Minibinder mutations against a GAF domain-containing protein from Bacteriovoracales

Target, the GAF domain-containing protein: MNDLRNWLLECQKIAPELVDWIGIYFKASYLNDEDSTDLVLGPFIGEETEHTRIPIDRGMCGLALREEKIVNVADVRQEAEHIACSLTTRSELVIPLADESGALIAELDIDSNTLDAFSPEIEKKFIEFSKTFKHKK

Starting design, a 75-residue minibinder: MTQLEEDYERFLRVMLRDARKLAEMGKSEAEARAYFEARFAMQVEQYGPLPNIDEVFRAYLEAFRRTFEETARAR

Structure prediction before any mutation:
């Protein structure tokens, strides 16, 4: 349980001045054995969010898992999606997370109050770190 | 308490925090109200309505507005 929080703290150190919120959303089907496509908030570093459960057809977290792709949003204010970012968030990086078999079970969600915080160089560092993700129910 | 009720209580906590931030940023009352209304609509769309959602809206908006104004005055 503490391992994922430590993992998030280490991840944050990649660019601490750029990370204002960082957390993991799990597939509810994986984490809770639910017959559901929702994402459920796991551990996080930062302020409380009302987005503790996200339908897969909503927002950048849903998009990342639906398309099985990294989502890098340079300016969240240009996105007319239904999932609101926090009041001060300007950019967002979402990275799908897999178990050892390669099955997507979660995603890493990183918010920044800096516009276009996740340059290709920074994004690459977060992607490389994300490959160290491990979780067992 | 149901999970939906818990989700709305959490939403209120986040909105009151945001009311303080908007006041500290110097936003107008109109801007702050528009922010709240957009976020409340998103909450309803994502999680579904509570019973008596119109009463919930009015109560939450009143708490938000009061918090915003108290913070703006203290600033």
């Amino acid at each position: 349980m503490n391992d994922l929080r430590n993992w998030l703290l280490e991840c944050q150190k990649i660019a601490p001045e750029l990370v204002d919120w960082i957390g993991i959303y799990f597939k509810a089907s994986y984490l809770n054995d639910e017959d559901s496509t929702d994402l459920v908030l796991g551990p996080f570093i930062g302020e409380e969010t009302e987005h503790t459960r996200i339908p897969i057809d909503r927002g950048m977290c849903g998009l990342a898992l639906r398309e099985e792709k990294i989502v890098n949003v340079a300016d969240v204010r240009q996105e007319a999606e239904h999932i609101a970012c926090s009041l001060t968030t300007r950019s967002e990086l979402v990275i799908p997370l897999a178990d050892e078999s390669g099955a997507l079970i979660a995603e890493l969600d990183i918010d920044s109050n800096t516009l276009d915080a996740f340059s290709p160089e920074i994004e690459k560092k977060f992607i490389e770190f994300s490959k160290t993700f491990k979780h067992k129910k | 308490m149901t999970q939906l009720e818990e989700d709305y209580e959490r939403f209120l906590r986040v909105m009151l925090r945001d009311a303080r931030k908007l006041a500290e940023m110097g936003k107008s009352e109109a801007e702050a109200r528009a922010y709240f209304e957009a976020r409340f609509a998103m909450q309803v769309e994502q999680y579904g309505p509570l019973p008596n959602i119109d009463e919930v809206f009015r109560a939450y908006l009143e708490a938000f507005r009061r918090t915003f104004e108290e913070t703006a005055r203290a600033r």

Every structure and outcome here reflects how a computer model saw the interface, and none was measured in the lab.

Arg39Lys, in the binder's second helix, came out ahead of the starting design in the prediction and became the current lead. Lysine kept the salt bridge to target Glu50 but gave up arginine's contact with target Ala84, and binder Lys21 lost its packing against target Leu87. The charge pair apparently mattered more than those contacts, although their loss does not explain the gain.

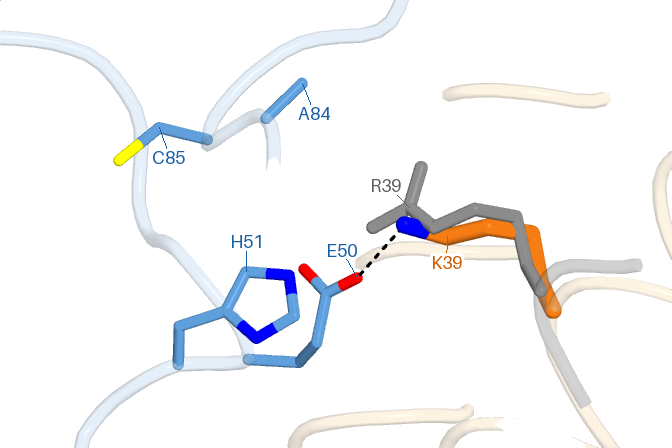
Arg39Lys near target Glu50, His51 and Ala84, with the old side chain gray, the new one orange and target residues blue. In every panel, a dashed line is a polar contact in that particular model; the discussion ignores those that don't recur across predictions.

Gln46Lys, further along that helix, was predicted to weaken binding relative to the current lead. Glutamine had hydrogen-bonded to the backbone of target Arg53 and rested against Pro55, whereas lysine bonded to target His51 instead. Binder Arg10 gained a salt bridge to target Glu48, but a positive charge may have been a poor match for a site near the target's Arg53 and Arg58.

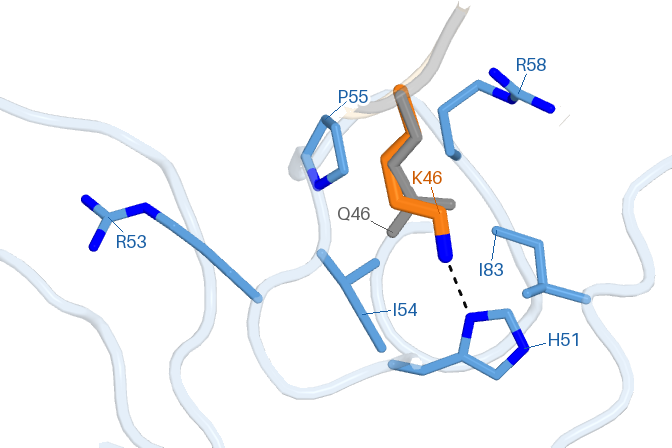
Gln46Lys with target His51, Arg53, Pro55 and Arg58.

Met25Phe, in the first helix, left the prediction essentially unchanged and was not kept. Methionine had lain against target Leu87, and the ring met neighboring Thr88 instead, which suggested an even trade between hydrophobic side chains.

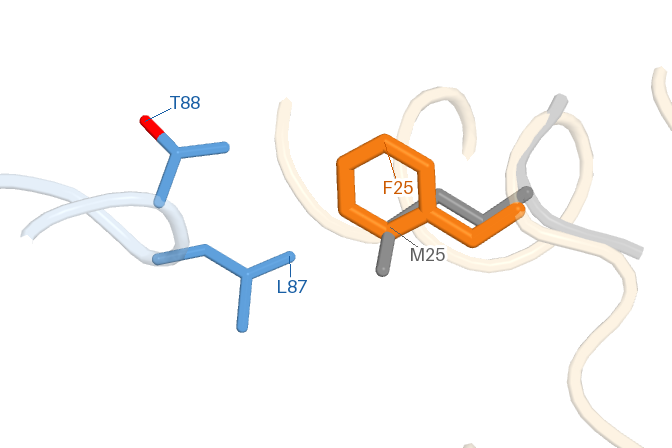
Met25Phe beside target Leu87 and Thr88.

Arg10His came out far behind in the prediction. From the first helix, arginine had stretched along target Glu48, Glu50 and Thr52 and hydrogen-bonded to the threonine. With histidine, the model could not place the binder reliably. A shorter, mostly neutral side chain probably lacked the reach and charge for this acidic loop.

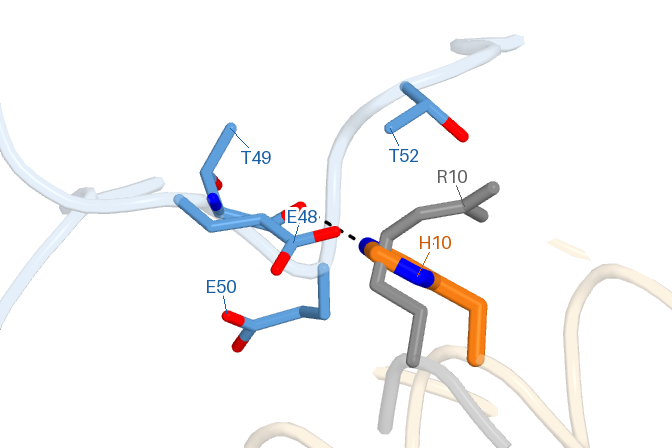
Arg10His with target Glu48, Glu50 and Thr52.

With Phe11Leu, predicted binding stayed about level, and the current lead was retained. Leucine sat against target Glu50 as phenylalanine had, so an aromatic ring seemed unnecessary at this first-helix position. Binder Arg10 added contacts with target Glu48 and Thr49, and binder Tyr47 with target Arg53, without a net benefit.

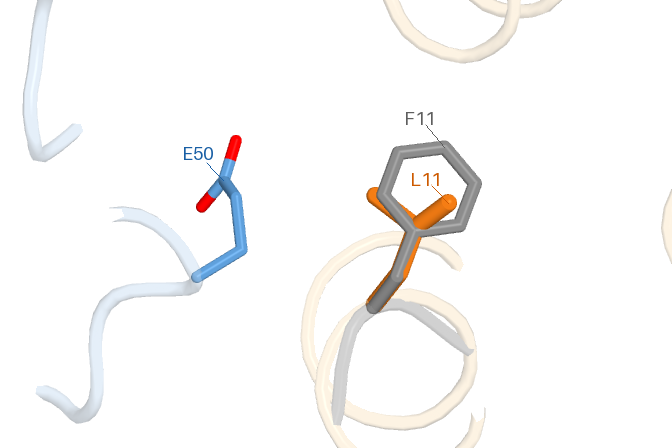
Phe11Leu next to target Glu50.

Asp18Val was predicted to weaken binding sharply. Aspartate, in the first helix, had lain against target Leu87, while valine made no lasting contact with the target. A hydrophobic residue might seem the natural partner for leucine, but aspartate's shape or charge apparently supplied something that valine could not.

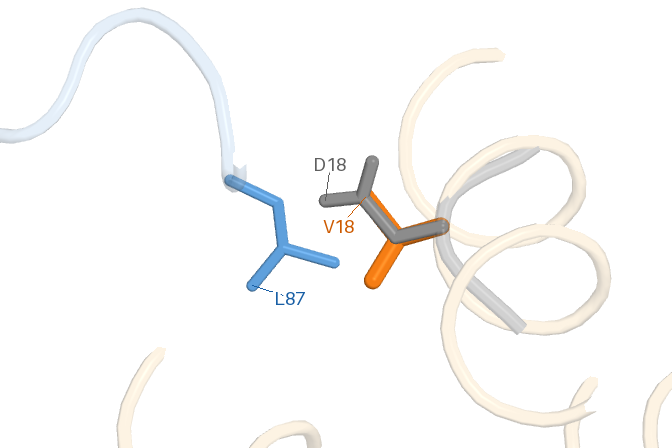
Asp18Val beside target Leu87.

The Arg10Tyr variant fell far behind the current lead in the prediction. No dependable binding arrangement emerged to replace arginine's contacts with target Glu48, Glu50 and Thr52. Tyrosine is large and can donate a hydrogen bond, so this result, together with histidine's, pointed to a need for a flexible, positively charged side chain.

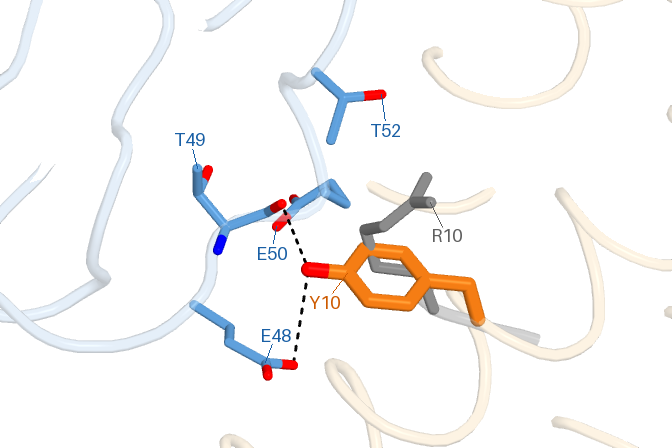
Arg10Tyr with target Glu48, Glu50 and Thr52.

Arg13Lys, also in the first helix, greatly weakened predicted binding. Arginine had formed a salt bridge with target Glu48, and with lysine the binder's placement became uncertain. Since the charge was preserved, arginine's longer reach or its broad guanidinium group may have been what counted. The same swap that had helped at binder position 39 did not transfer.

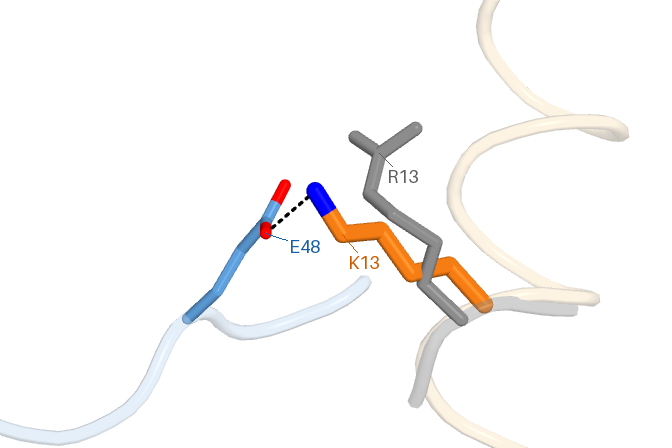
Arg13Lys near target Glu48.

Asp7Asn came out behind in the prediction. Both residues only grazed target Thr52 from the first helix. Nearby, binder Arg10 lost its hydrogen bond to Thr52 and gained a salt bridge to target Glu48. The aspartate may have helped orient that arginine, about one helical turn away, which would make its role indirect.

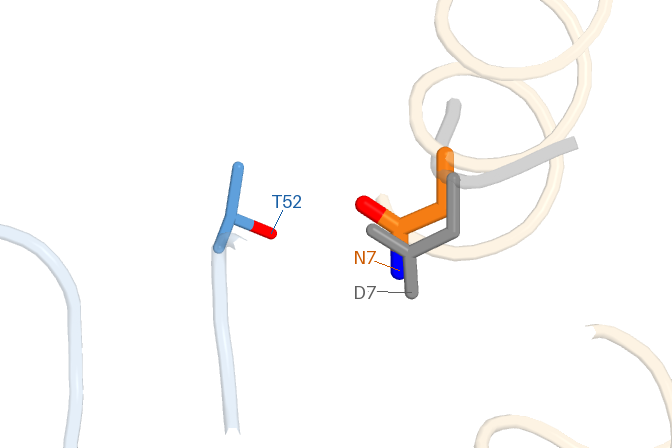
Asp7Asn near target Thr52.

Tyr35Pro was predicted to weaken binding. Tyrosine had reached from the second helix to target Leu87, but proline had no consistent partner on the target, and binder Lys39 lost its salt bridge to target Glu50. Proline lacks the backbone NH used in helical hydrogen bonding, so it may have disturbed the helix as well as removing a packing surface.

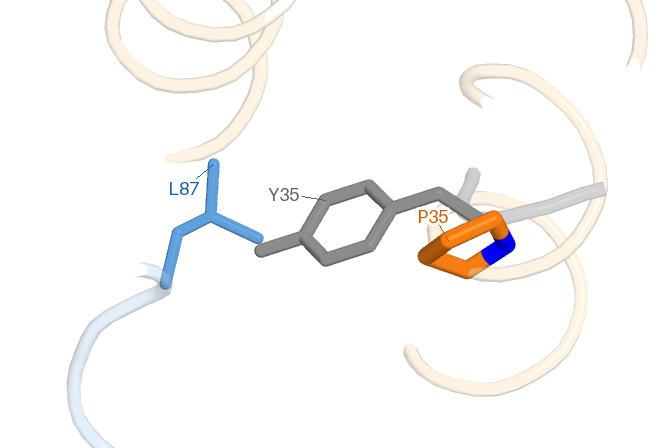
Tyr35Pro beside target Leu87.

Gln46Phe was predicted to strengthen binding, and this variant, which also carried Arg39Lys, became the current lead. The ring gave up glutamine's hydrogen bond to the target's Arg53 backbone, kept the contact with Pro55 and extended to Arg58 and Ile83. Binder Tyr47 also settled against target Arg53. Considered alongside the lysine variant, this suggested that the site rewarded a broad nonpolar surface more than a polar tip.

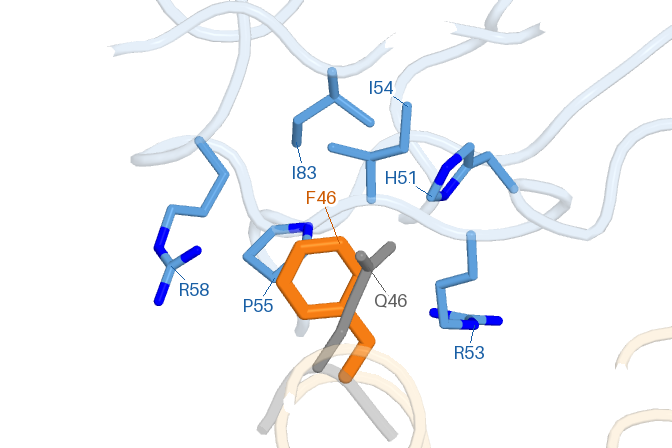
Gln46Phe with target Arg53, Pro55, Arg58 and Ile83.

Arg17Glu came out far behind the new lead in the prediction. This first-helix arginine had lain along target Glu47, formed a salt bridge with it and hydrogen-bonded to the backbone of Glu48. Glutamate instead put a negative charge close to Glu47, probably turning attraction into repulsion. Binder Arg10 also lost contact with target Glu50.

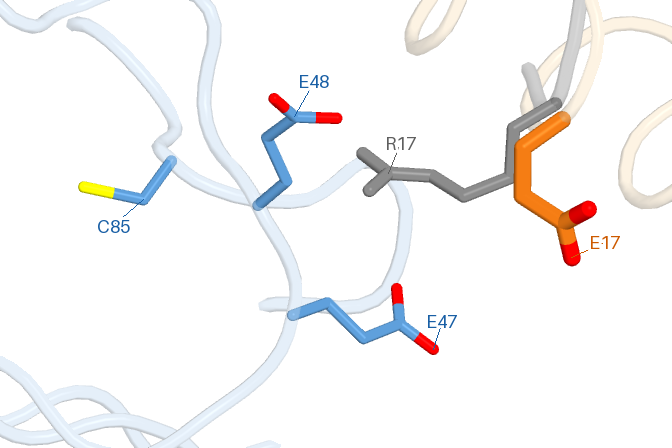
Arg17Glu with target Glu47 and Glu48.

Phe11Trp was predicted to weaken binding by a wide margin. Tryptophan still rested against target Glu50, so the contacts did not explain the drop. Given that leucine had been tolerated, the larger ring system may have been too bulky.

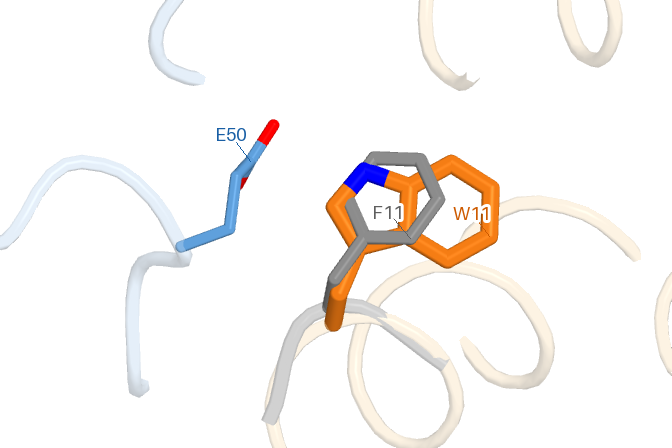
Phe11Trp next to target Glu50.

The Glu45Leu variant came out far behind in the prediction. Glutamate, in the second helix, had formed a salt bridge with target Arg58. Leucine still touched that arginine but could not pair with its charge, and nonpolar contact alone appeared to be a poor substitute.

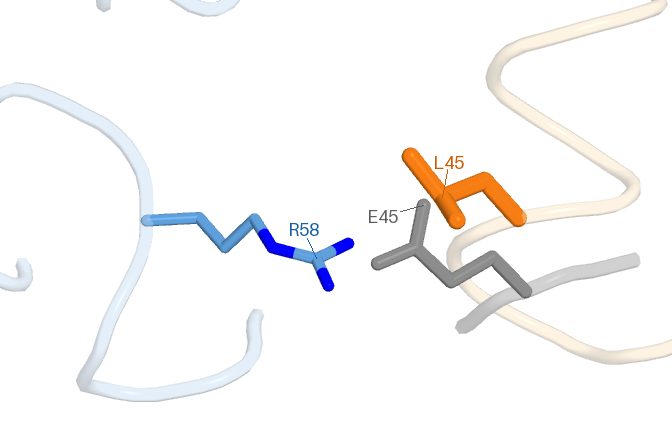
Glu45Leu beside target Arg58.

Arg13Asp weakened predicted binding severely. The salt bridge to target Glu48 was no longer possible, and the model found no trustworthy position for the binder. Aspartate is short and shares the glutamate's charge. Because lysine had also fared badly here, the requirement seemed to be for arginine in particular.

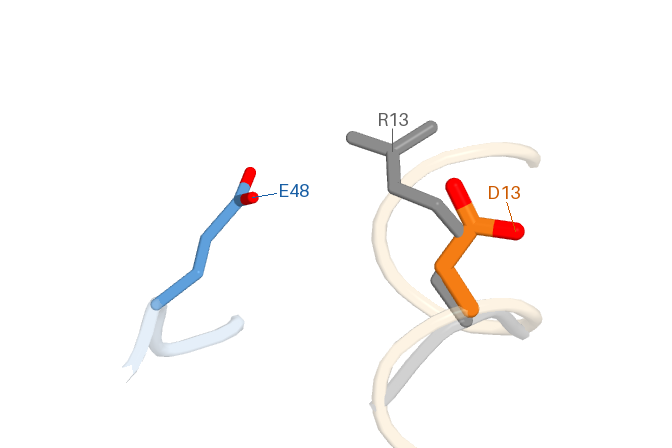
Arg13Asp near target Glu48.

Tyr47Gln, in the second helix, came out ahead in the prediction and joined Arg39Lys and Gln46Phe in the current lead. Tyrosine had hydrogen-bonded to the target backbone at Glu50, Thr52 and Arg53, bonded to the Thr52 side chain and leaned on Arg53. Glutamine kept only a hydrogen bond to Thr52, while binder Arg10 exchanged its own bond to Thr52 for a salt bridge to target Glu48. A smaller, flexible side chain may have fitted the loop more easily, but the contacts alone did not account for the gain.

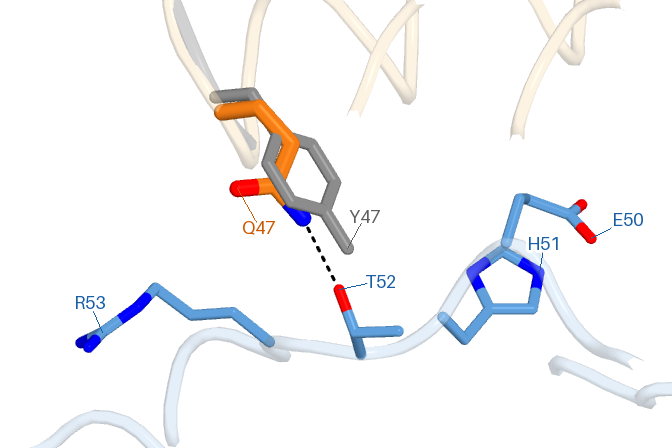
Tyr47Gln with target Glu50, Thr52 and Arg53.

Arg17Gln was predicted to bind far more weakly than the updated lead. Glutamine only brushed target Glu47, losing both the salt bridge and the hydrogen bond to the target's Glu48 backbone. As a neutral residue was also costly, the earlier glutamate result probably reflected the loss of arginine's interactions and not just repulsion.

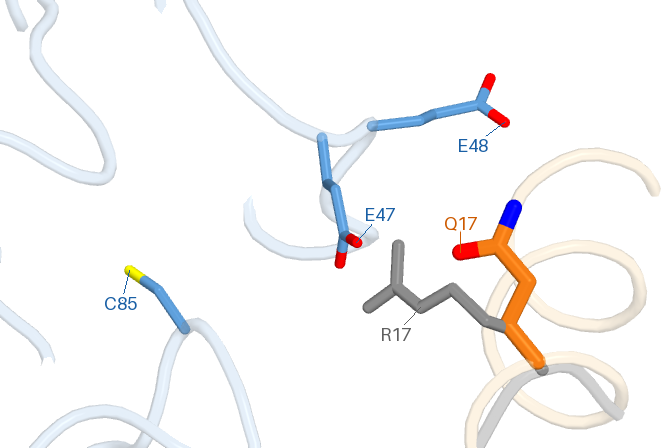
Arg17Gln with target Glu47 and Glu48.

Phe11Trp, now made in the lead containing Gln47, came out behind in the prediction, though less severely than before. Tryptophan again lay against target Glu50, and this time binder Arg10 lost its contact with that residue. This was consistent with a bulky ring crowding its neighbor.

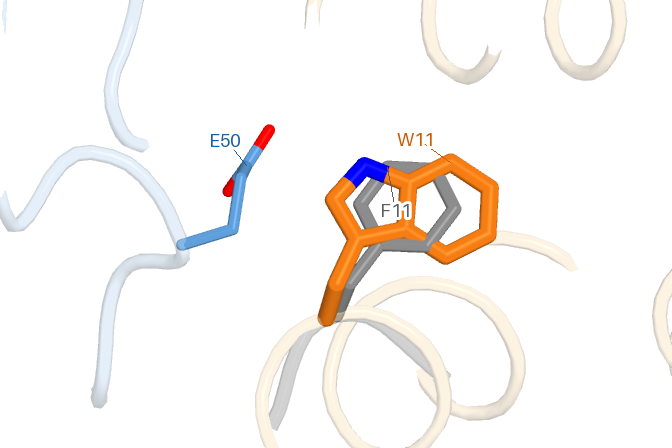
Phe11Trp in the Gln47 background, next to target Glu50.

Asp18Tyr was predicted to weaken binding. Tyrosine kept the contact with target Leu87, added one with Ser86 and hydrogen-bonded to the backbone of Cys85, while binder Arg10 lost contact with target Glu50. The added contacts may have come at the expense of fit elsewhere. Like valine, tyrosine also removed a negative charge that could have helped position binder Arg17 and Lys21.

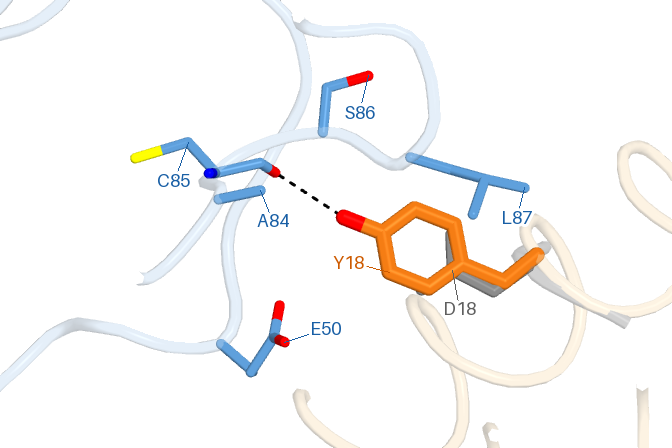
Asp18Tyr with target Cys85, Ser86 and Leu87.

The best design overall combined Arg39Lys, Gln46Phe and Tyr47Gln. It came out far ahead of the starting design in the prediction, with a confidently modelled interface.

Final design: MTQLEEDYERFLRVMLRDARKLAEMGKSEAEARAYFEAKFAMQVEFQGPLPNIDEVFRAYLEAFRRTFEETARAR

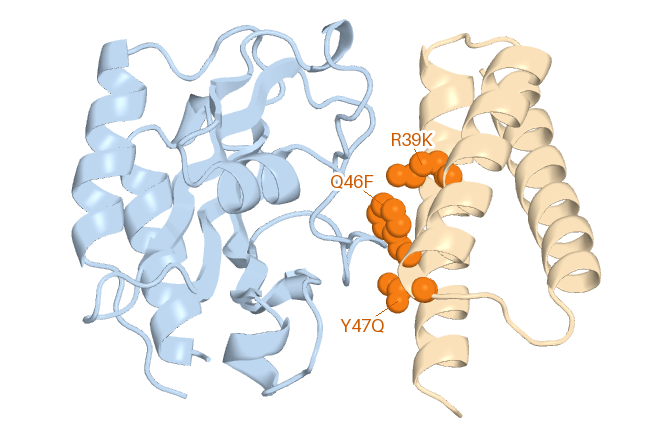
The final complex, with the target pale blue, the binder pale orange and side chains that differ from the start shown as orange spheres.

Above all, the predictions favored positive charge facing the target's acidic loop at Glu47, Glu48 and Glu50. Binder Arg10, Arg13 and Arg17 carried this part of the interface, and every replacement tried was very costly, even lysine at position 13. Binder Lys21 also paired with target Glu47, and lysine was preferred to arginine at binder position 39, opposite target Glu50. Target Arg58 called for the opposite charge, supplied by binder Glu45.

Around those charge pairs, the predictions favored phenylalanine at binder position 46, against target Ile54, Pro55, Arg58 and Ile83, and glutamine at position 47, bonding to target Thr52. Binder position 11 accepted phenylalanine or leucine, and position 25 methionine or phenylalanine. Binder Asp18 and Tyr35, both against target Leu87, were best left in place, as was Asp7. The changes to avoid were removing or reversing the paired charges, tryptophan at position 11, lysine at position 46 and proline within the second helix. Extra contacts alone were no assurance of stronger predicted binding.